# Editing an antibody Fv against Culicoides CSON004099

The target is the Culicoides protein CSON004099: MVTYEELFAKIEAHINKADKTKERKVPYSYTFKLTKDGNVIKSYFIDLKNLTYKVGEHPADCTITLDHELMVKLGTGAMKAADALSQDLVSIEGKVELVMALETFIGQLNA

The starting antibody Fv, numbered sequentially along each chain: VH: QVQLQQSGSELVRPGASVKLSCKASGYTFTYYTMHWVKQRPGQGLEWIGTILPFLGSTYYDEKFKNKATLTVDTSSSTAFMQLSSLTSEDSAVYFCTRLGFTDPGNRTFKYWGQGTLVTVSA VL: QAVVTQESALTTSPGETVTLTCRSSTGADEGRYHANWVQEKPDHFFTGLIGDASIRAPGVPARFSGSLIGHKAALTITGAQTEDESVYFCALRYGGDWVFGGGTKLTVL

Computed backbone of the complex, before any changes:
Amino acid sequence: MVTYEELFAKIEAHINKADKTKERKVPYSYTFKLTKDGNVIKSYFIDLKNLTYKVGEHPADCTITLDHELMVKLGTGAMKAADALSQDLVSIEGKVELVMALETFIGQLNA
Amino acid sequence: QVQLQQSGSELVRPGASVKLSCKASGYTFTYYTMHWVKQRPGQGLEWIGTILPFLGSTYYDEKFKNKATLTVDTSSSTAFMQLSSLTSEDSAVYFCTRLGFTDPGNRTFKYWGQGTLVTVSA
Amino acid sequence: QAVVTQESALTTSPGETVTLTCRSSTGADEGRYHANWVQEKPDHFFTGLIGDASIRAPGVPARFSGSLIGHKAALTITGAQTEDESVYFCALRYGGDWVFGGGTKLTVL
């Protein structure tokens, strides 16, 4: 079973290989706050506009709080963002459109 | 101010269908899930299901999956619930209420419609 | 499926502190981390007080607070007022499902 650490290592590798000369399809930054039993256990900052990756909470265009196992389901495509939102499984600071934009990035990550 | 205005009472026959409405105002309709709740006289509350207006995606309590159909019209900021194959067990007051996923205070069922009484009578 | 249990009735006096509780029959603790508390006043007038177990909705008086106590979600009214006489429902979340309790009738004498 993929862990959230393995997922974010894959994300880091993907960002590091990205062609910086191309236009970003998802030009936004995200902080993911991962929870276990309601408590934040880890956070990641992913800036897809500037192609940077950091561990920890950083100001972002969209901050998403969700269970660490749900994050893996979203990152692997096992669950869609729309379903997570409609089932009230995530908490966001930012616009819902930015959460939906992640589906494009997830598609790229798993291509 | 946030308001949820529900349609008027319904008197219907068994086996018919009814479509209830909930018009939202005072907030960005797409940023909140809309939930429907049933209350029969002298009884507590039963959660029916939810709809995310941005995408029209729905999620239902198992016992309502074949009873209720939730839809939205985002251009009019209105949520709908259709109840089908009505029986006397469907006689109740039905409420809409919103739940947000932005700002911590918005993840509360704070605002409710005034309720729509549905009476199923032979 | 889960049954959510609340006290059926509680009595308090103006100025006193009263705590209402809410728990799942399944024993699943995660449901209480998203607990919602809703007040029903006469004529089926509903308003939400607390979400995510402890977050007050905008405009809710500070005397209302939510917390987790053991396996329960709790609503505490510190310095109860006569207008707090109402029925209080909790809702717990299990996956995408919400389950309401039977409600607690609070009497303030």

Nothing here is measured in a lab: the structures are predicted, and each outcome reflects a computed assessment of the interface.

## Trial 1

Problem: Neither H:P104 in the heavy chain nor L:S54 in the light chain keeps steady contact with the target. What do H:P104N and L:S54G do together?

Solution: Predicted binding is much weaker, and the starting design remains the parent, the best design so far. The variant cannot be placed reliably on the target, and the contacts do not explain the loss.

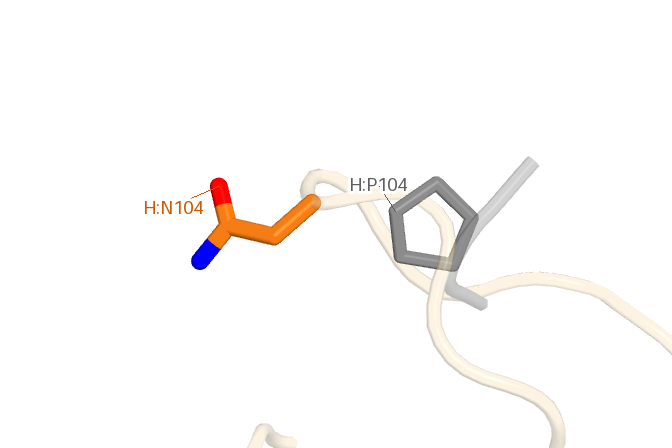
H:P104N is overlaid on the parent's pose, old side chain gray and new orange, with no target residue (blue in close-ups) near enough to draw. Here and below, any dashes link polar atoms that lie close in one sampled model; some don't hold up in repeat predictions, and the text doesn't count them.

## Trial 2

Problem: H:L52 packs against L85 and S86 (target residues carry no prefix), and L:R93 hydrogen-bonds to the D88 backbone. H:S57 grazes A82 and S86, while L:Y33 brushes D37. How do H:L52N, H:S57A, L:Y33F and L:R93P fare?

Solution: The set is expected to reduce affinity, so the parent stays. The new contacts are uncertain. Asparagine may suit the nonpolar L85 less well than leucine, and proline cannot donate arginine's hydrogen bond.

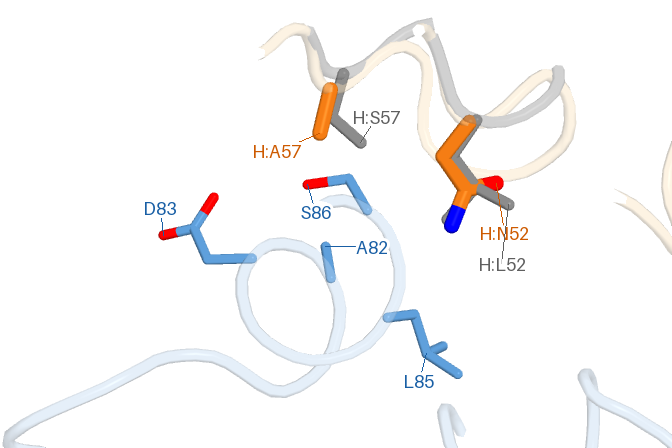
H:L52N and H:S57A are overlaid on the parent's pose near A82, D83, L85 and S86.

## Trial 3

Problem: H:L52 rests on L85 and S86, H:L99 lies against D88, H:R107 hydrogen-bonds to S91, and L:G95 skims Q87 and L89. What follows from H:L52M, H:L99K, H:R107D and L:G95W?

Solution: The variant is far inferior by the score and is dropped. No dependable binding geometry emerges. Altered charges in CDR-H3 or the bulky tryptophan could be responsible, but their effects cannot be separated.

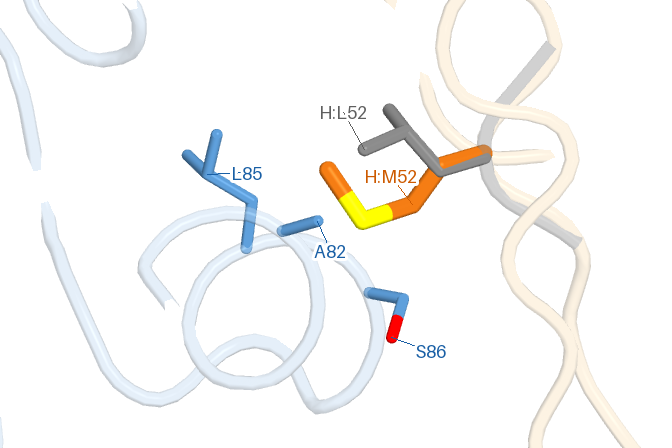
H:L52M appears in the parent's pose with A82, L85 and S86.

## Trial 4

Problem: H:Y31 packs against K95 and V96. There are only faint contacts from H:T50 to S86, L:G96 to Q87 and L:W98 to D88. What happens with H:Y31V, H:T50Y, L:G96H and L:W98T?

Solution: These edits are predicted to impair binding severely and are discarded. The docking is unresolved. Valine may be too short to replace the tyrosine ring, and the larger residues could crowd S86 and Q87.

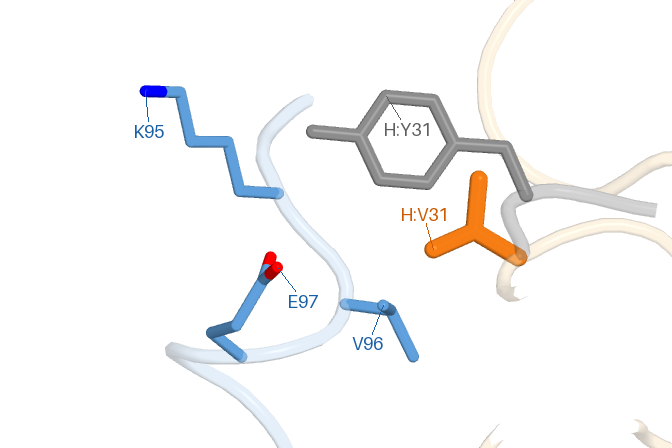
H:Y31V is set on the parent's pose beside K95, V96 and E97.

## Trial 5

Problem: H:L52 contacts L85 and S86, and H:R107 packs and hydrogen-bonds with S91. H:P104 and L:E30 have no lasting target partner. What comes of H:L52F, H:P104N, H:R107H and L:E30T?

Solution: The modelled interaction gets much stronger, and all four edits enter the parent. H:F52 keeps L85 and S86 and also reaches V96. H:H107 packs against D88 and S91 and hydrogen-bonds to the V90 backbone, while H:N104 and L:T30 make no steady contact.

Nearby, H:S57 gains a hydrogen bond to S86, H:Y59 packs against S86, and H:T33 against D88. A phenyl ring bridging the nonpolar L85 and V96 is a plausible contributor, although no edit is tested alone.

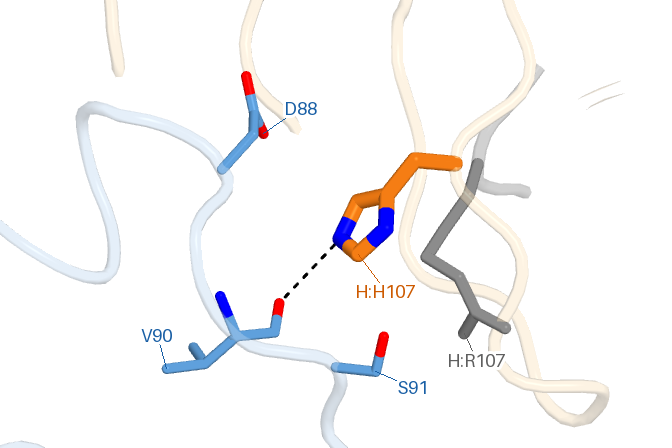
H:R107H is shown with D88, V90 and S91.

## Trial 6

Problem: H:F52 now covers L85, S86 and V96. H:L99, H:H107 and L:R93 all meet D88, with the histidine also touching V90 and S91. How does the design respond to H:F52D, H:L99N, H:H107P and L:R93E?

Solution: Predicted binding is far weaker, and the parent is kept. The complex is too uncertain to inspect. Aspartate probably fits poorly between L85 and V96, and glutamate may repel D88.

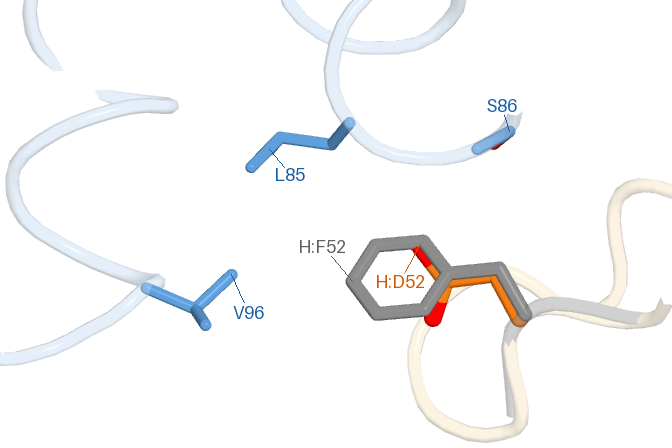
H:F52D is overlaid on the parent's pose among L85, S86 and V96.

## Trial 7

Problem: H:Y32 lies in CDR-H1 without a consistent target contact. What does H:Y32R do on its own?

Solution: It is predicted to improve binding and is carried forward. The arginine only grazes I92, but CDR-H3 gains contacts: H:D103 makes a backbone hydrogen bond to K33, H:N104 packs against V40, and H:N106 hydrogen-bonds to the G38 backbone. The H:H107 bond to V90 and the L:Y33 contact with D37 are lost. The benefit may therefore be largely indirect, through the way CDR-H3 settles.

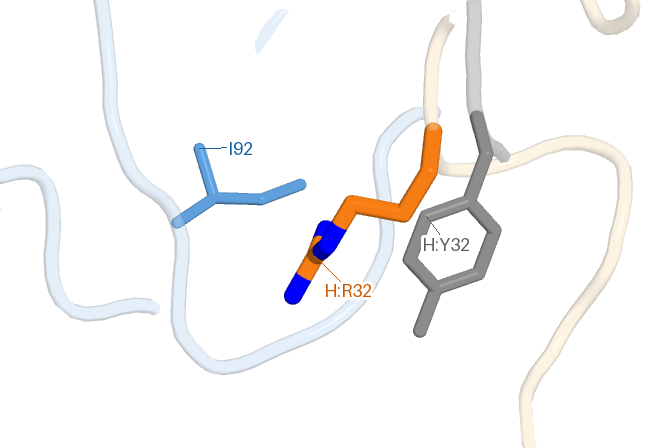
H:Y32R is shown next to I92.

## Trial 8

Problem: H:T33, in CDR-H1, packs against the acidic D88 and hydrogen-bonds to it. What is the effect of a positive charge here, through H:T33K?

Solution: The edit is expected to reduce affinity sharply and is not kept. No trustworthy arrangement of the complex results. Lysine can pair with aspartate in principle, but it is probably too long for a site where threonine already reaches D88.

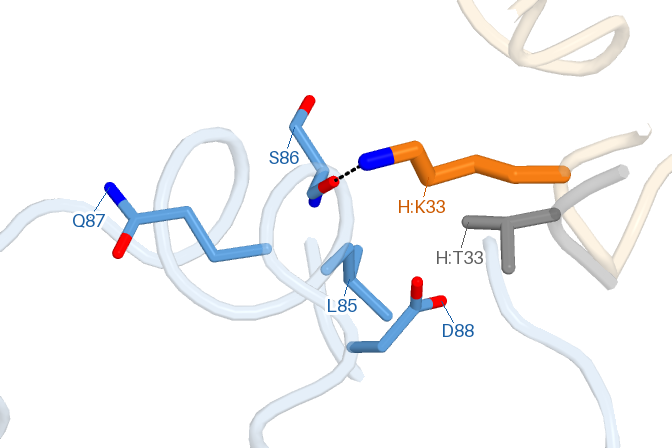
H:T33K is shown with L85, S86, Q87 and D88.

## Trial 9

Problem: In the parent, H:Y31 lies along K95, V96 and E97 and hydrogen-bonds to E97. How does H:Y31N compare?

Solution: The modelled interaction gets much weaker, so tyrosine stays. Asparagine touches I92 and hydrogen-bonds to the backbones of G94 and V96, but tyrosine's packing and its bond to E97 disappear. L:R93 also stops packing against D88. The new hydrogen bonds apparently do not make up for what the tyrosine supplies.

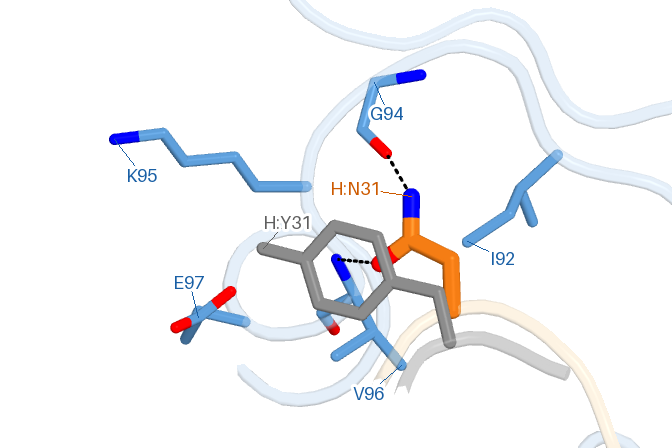
H:Y31N is shown with I92, G94, K95, V96 and E97.

## Trial 10

Problem: In CDR-H2, H:F52 sits against L85, S86 and V96, and H:F54 against V96 and E97. What do H:F52D and H:F54D bring?

Solution: By the score, the pair is far inferior to the parent, which stands. The Fv finds no well-defined position. The likely costs are lost nonpolar packing around V96 and negative charge beside E97.

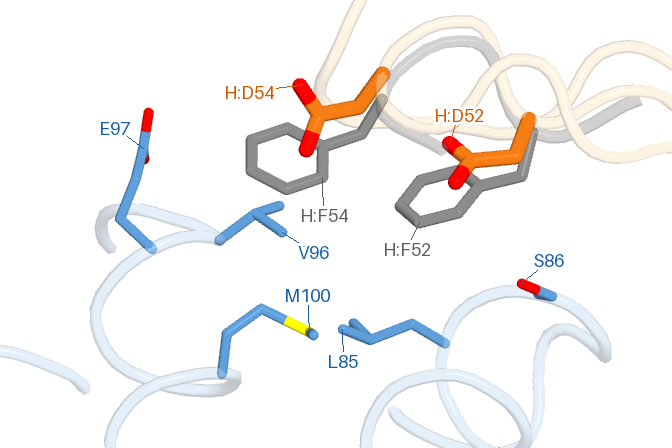
H:F52D and H:F54D are laid on the parent's pose with L85, S86, V96, E97 and M100.

## Trial 11

Problem: H:R32 lightly touches I92, and H:F54 leans on V96 and E97. Where do H:R32W and H:F54A lead?

Solution: Predicted binding is much weaker, and neither edit is retained. The new contacts cannot be read with confidence. Alanine cannot cover the surface that a phenyl ring does, and tryptophan may undo the loop arrangement that accompanies arginine. Either change could matter.

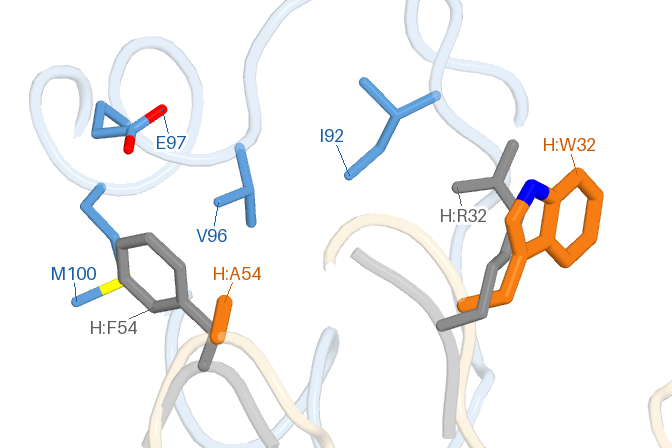
H:F54A and H:R32W are shown with I92, V96, E97 and M100.

## Trial 12

Problem: H:R32 brushes I92, H:F52 spans L85, S86 and V96, H:F101 rests on S91, and H:N104 on V40. What if H:F101Y joins the reversions H:R32Y, H:F52L and H:N104P?

Solution: The combination is predicted to impair binding greatly, leaving the parent unchanged. Its placement on the target is unreliable. Undoing earlier accepted edits may account for the loss, so this says little about H:F101Y itself.

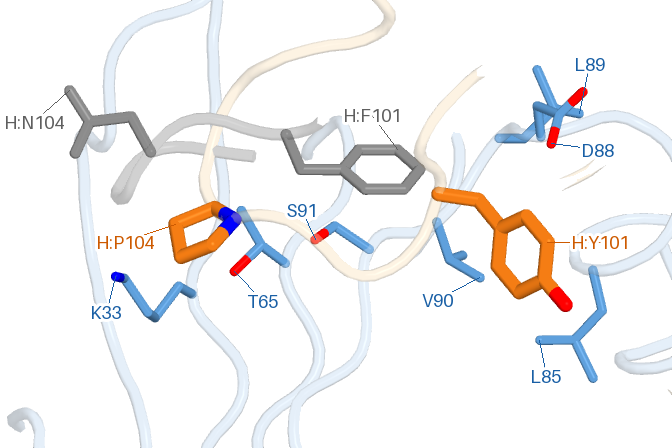
H:F101Y and H:N104P are overlaid on the parent's pose near K33, T65, L85, D88 and S91.

## Trial 13

Problem: H:Y31 engages K95, V96 and E97, and H:T33 hydrogen-bonds to D88. H:N104 contacts V40, while H:G105 just reaches T65 and S91. What results from H:Y31W, H:T33R, H:N104L and H:G105D?

Solution: A large reduction in affinity is expected, and the edits are set aside. No clear binding mode appears. Arginine at H:33 may overfill the space by D88, as suspected for lysine, though the other edits may contribute.

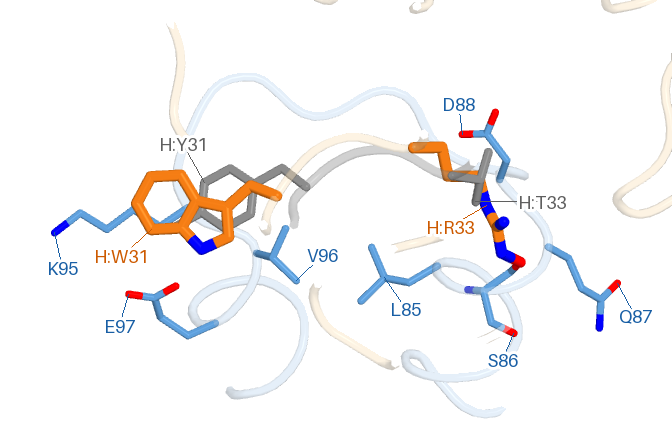
H:Y31W and H:T33R are shown with the target stretches L85 to D88 and K95 to E97.

## Trial 14

Problem: H:Y31 packs along K95, V96 and E97, with a hydrogen bond to the acidic E97. How does H:Y31R perform there?

Solution: The modelled interaction gets far weaker, and the parent keeps tyrosine. Arginine still lies against K95 and V96 but does not engage E97. The H:Y59 hydrogen bond to Q87 and the H:N104 contact with V40 also vanish. A flexible, positive side chain beside K95 seems a poor substitute for a rigid ring tipped with a hydroxyl.

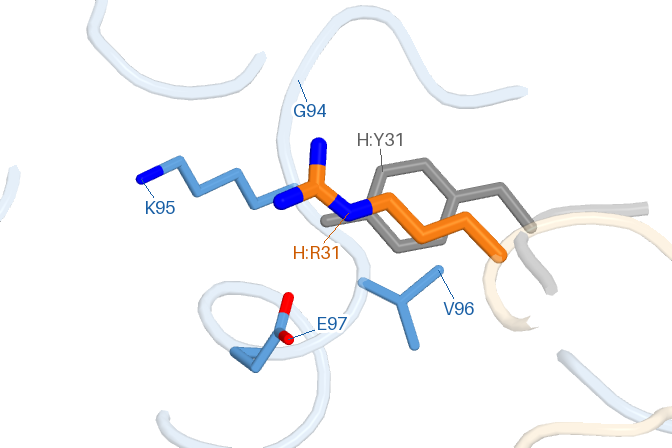
H:Y31R is shown with G94, K95, V96 and E97.

## Trial 15

Problem: H:Y31 meets K95, V96 and E97, H:F101 touches S91, and H:D103 makes a backbone hydrogen bond to K33. L:R93 packs against D88 and bonds to its backbone. What do H:Y31W, H:F101Q, H:D103G and L:R93D do?

Solution: This variant is greatly inferior by the score and goes no further. H:W31 covers G94, K95 and V96 but misses E97. H:Q101 still touches S91, whereas H:G103 and L:D93 have no stable partner.

H:T33 gains packing with S86, but H:Y59 loses its bond to Q87 and H:N104 leaves V40. Lost polar contacts probably share the blame, perhaps with repulsion between L:D93 and D88.

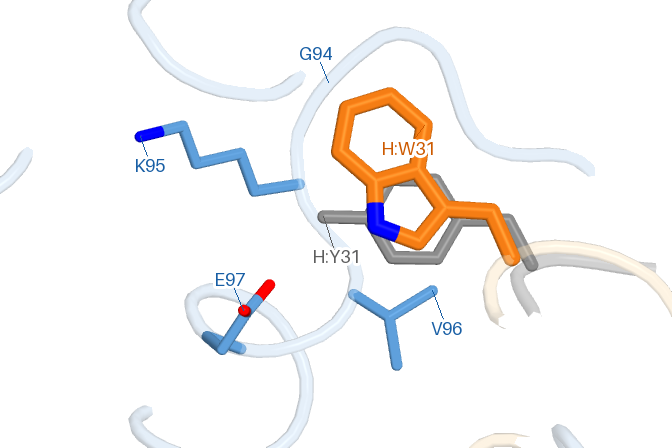
H:Y31W is shown beside G94, K95, V96 and E97.

## Trial 16

Problem: H:S57 hydrogen-bonds to S86. In the current parent, H:H107 packs against D88 and bonds to its backbone. What is the effect of H:S57T with the reversion H:H107R?

Solution: The pair is expected to enhance affinity, and both edits join the parent. H:T57 keeps the hydrogen bond and adds packing against S86, while H:R107 makes the same contacts as histidine. H:T33 also gains packing with S86, and L:R93 lets go of D88. Threonine's extra methyl may tighten the fit around S86, and arginine's charge may suit D88, but neither effect is isolated.

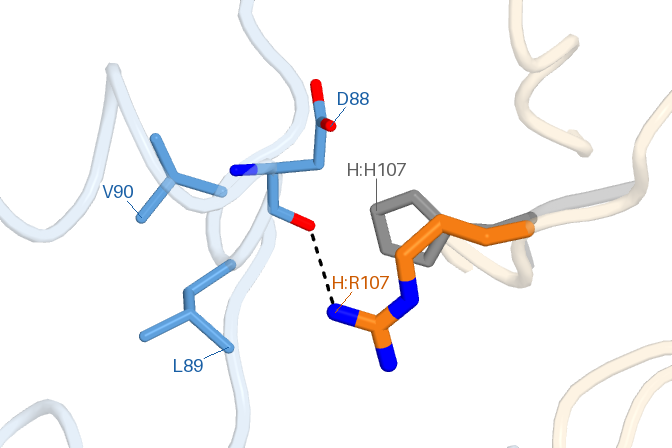
H:H107R is shown with D88, L89 and V90.

## Trial 17

Problem: H:Y31 rests on K95 and V96 and bonds to E97, and H:R32 now hydrogen-bonds to the I92 backbone. H:F54 contacts V96 and E97, and L:I55 grazes G38. How do H:Y31P, H:R32Y, H:F54N and L:I55V fare?

Solution: Predicted binding is far weaker, so the parent is retained. The variant's contacts remain undetermined. Removing the rings at H:31 and H:54 plausibly uncovers the V96 patch, and the benefit of H:R32 is probably lost too.

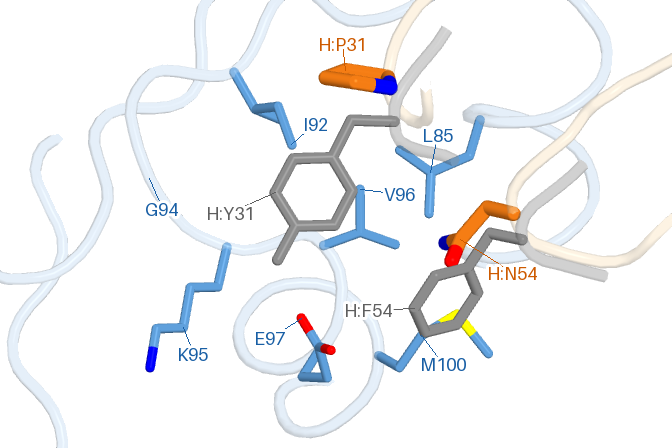
H:Y31P and H:F54N are overlaid on the parent's pose near L85, I92, K95, V96, E97 and M100.

## What the target wants from a binder

The best design overall comes from trial 16: VH: QVQLQQSGSELVRPGASVKLSCKASGYTFTYRTMHWVKQRPGQGLEWIGTIFPFLGTTYYDEKFKNKATLTVDTSSSTAFMQLSSLTSEDSAVYFCTRLGFTDNGNRTFKYWGQGTLVTVSA VL: QAVVTQESALTTSPGETVTLTCRSSTGADTGRYHANWVQEKPDHFFTGLIGDASIRAPGVPARFSGSLIGHKAALTITGAQTEDESVYFCALRYGGDWVFGGGTKLTVL

It carries H:Y32R, H:L52F, H:S57T, H:P104N and L:E30T, with H:107 back at its original arginine. Its predicted binding is much stronger than that of the starting design, and its interface is modelled with confidence.

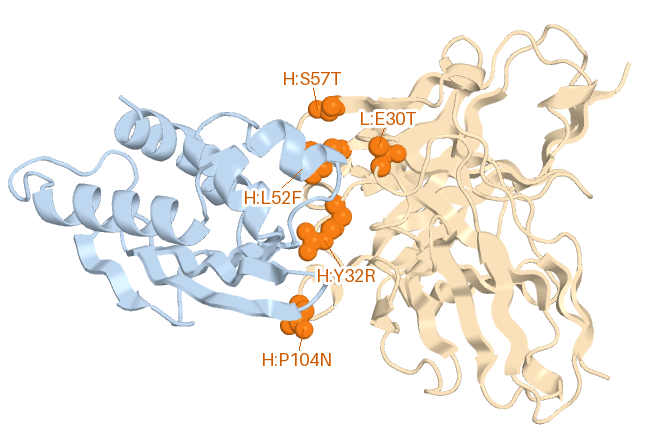
The whole final complex is shown with the target pale blue, the binder pale orange and side chains that differ from the start as orange spheres.

The predictions favor aromatic side chains around V96. H:F52 bridges L85, S86 and V96, and H:F54 covers V96 and E97, though both are judged only through combined edits. The evidence for H:Y31 is more direct: it pairs ring packing with a hydrogen bond to E97, and neither asparagine nor arginine replaces it.

Along S86 to L89, they favor closely fitting hydrogen-bond partners. H:T33 and H:H35 bond to D88, H:R107 bonds to its backbone, and H:L99 packs against it. H:T57 holds S86, while H:Y59 and L:R93 engage Q87. Arginine is also preferred at H:32, where it meets the I92 backbone and may help CDR-H3 reach K33, G38 and V40.

The predictions argue against lengthening H:T33 into a basic residue, removing the CDR-H2 rings, or placing acids at H:52, H:54, H:107 or L:93, although most of these warnings rest on grouped edits. A positive charge near D88 or E97 is not enough in itself: the favored side chains also fit the space and preserve the packing around them.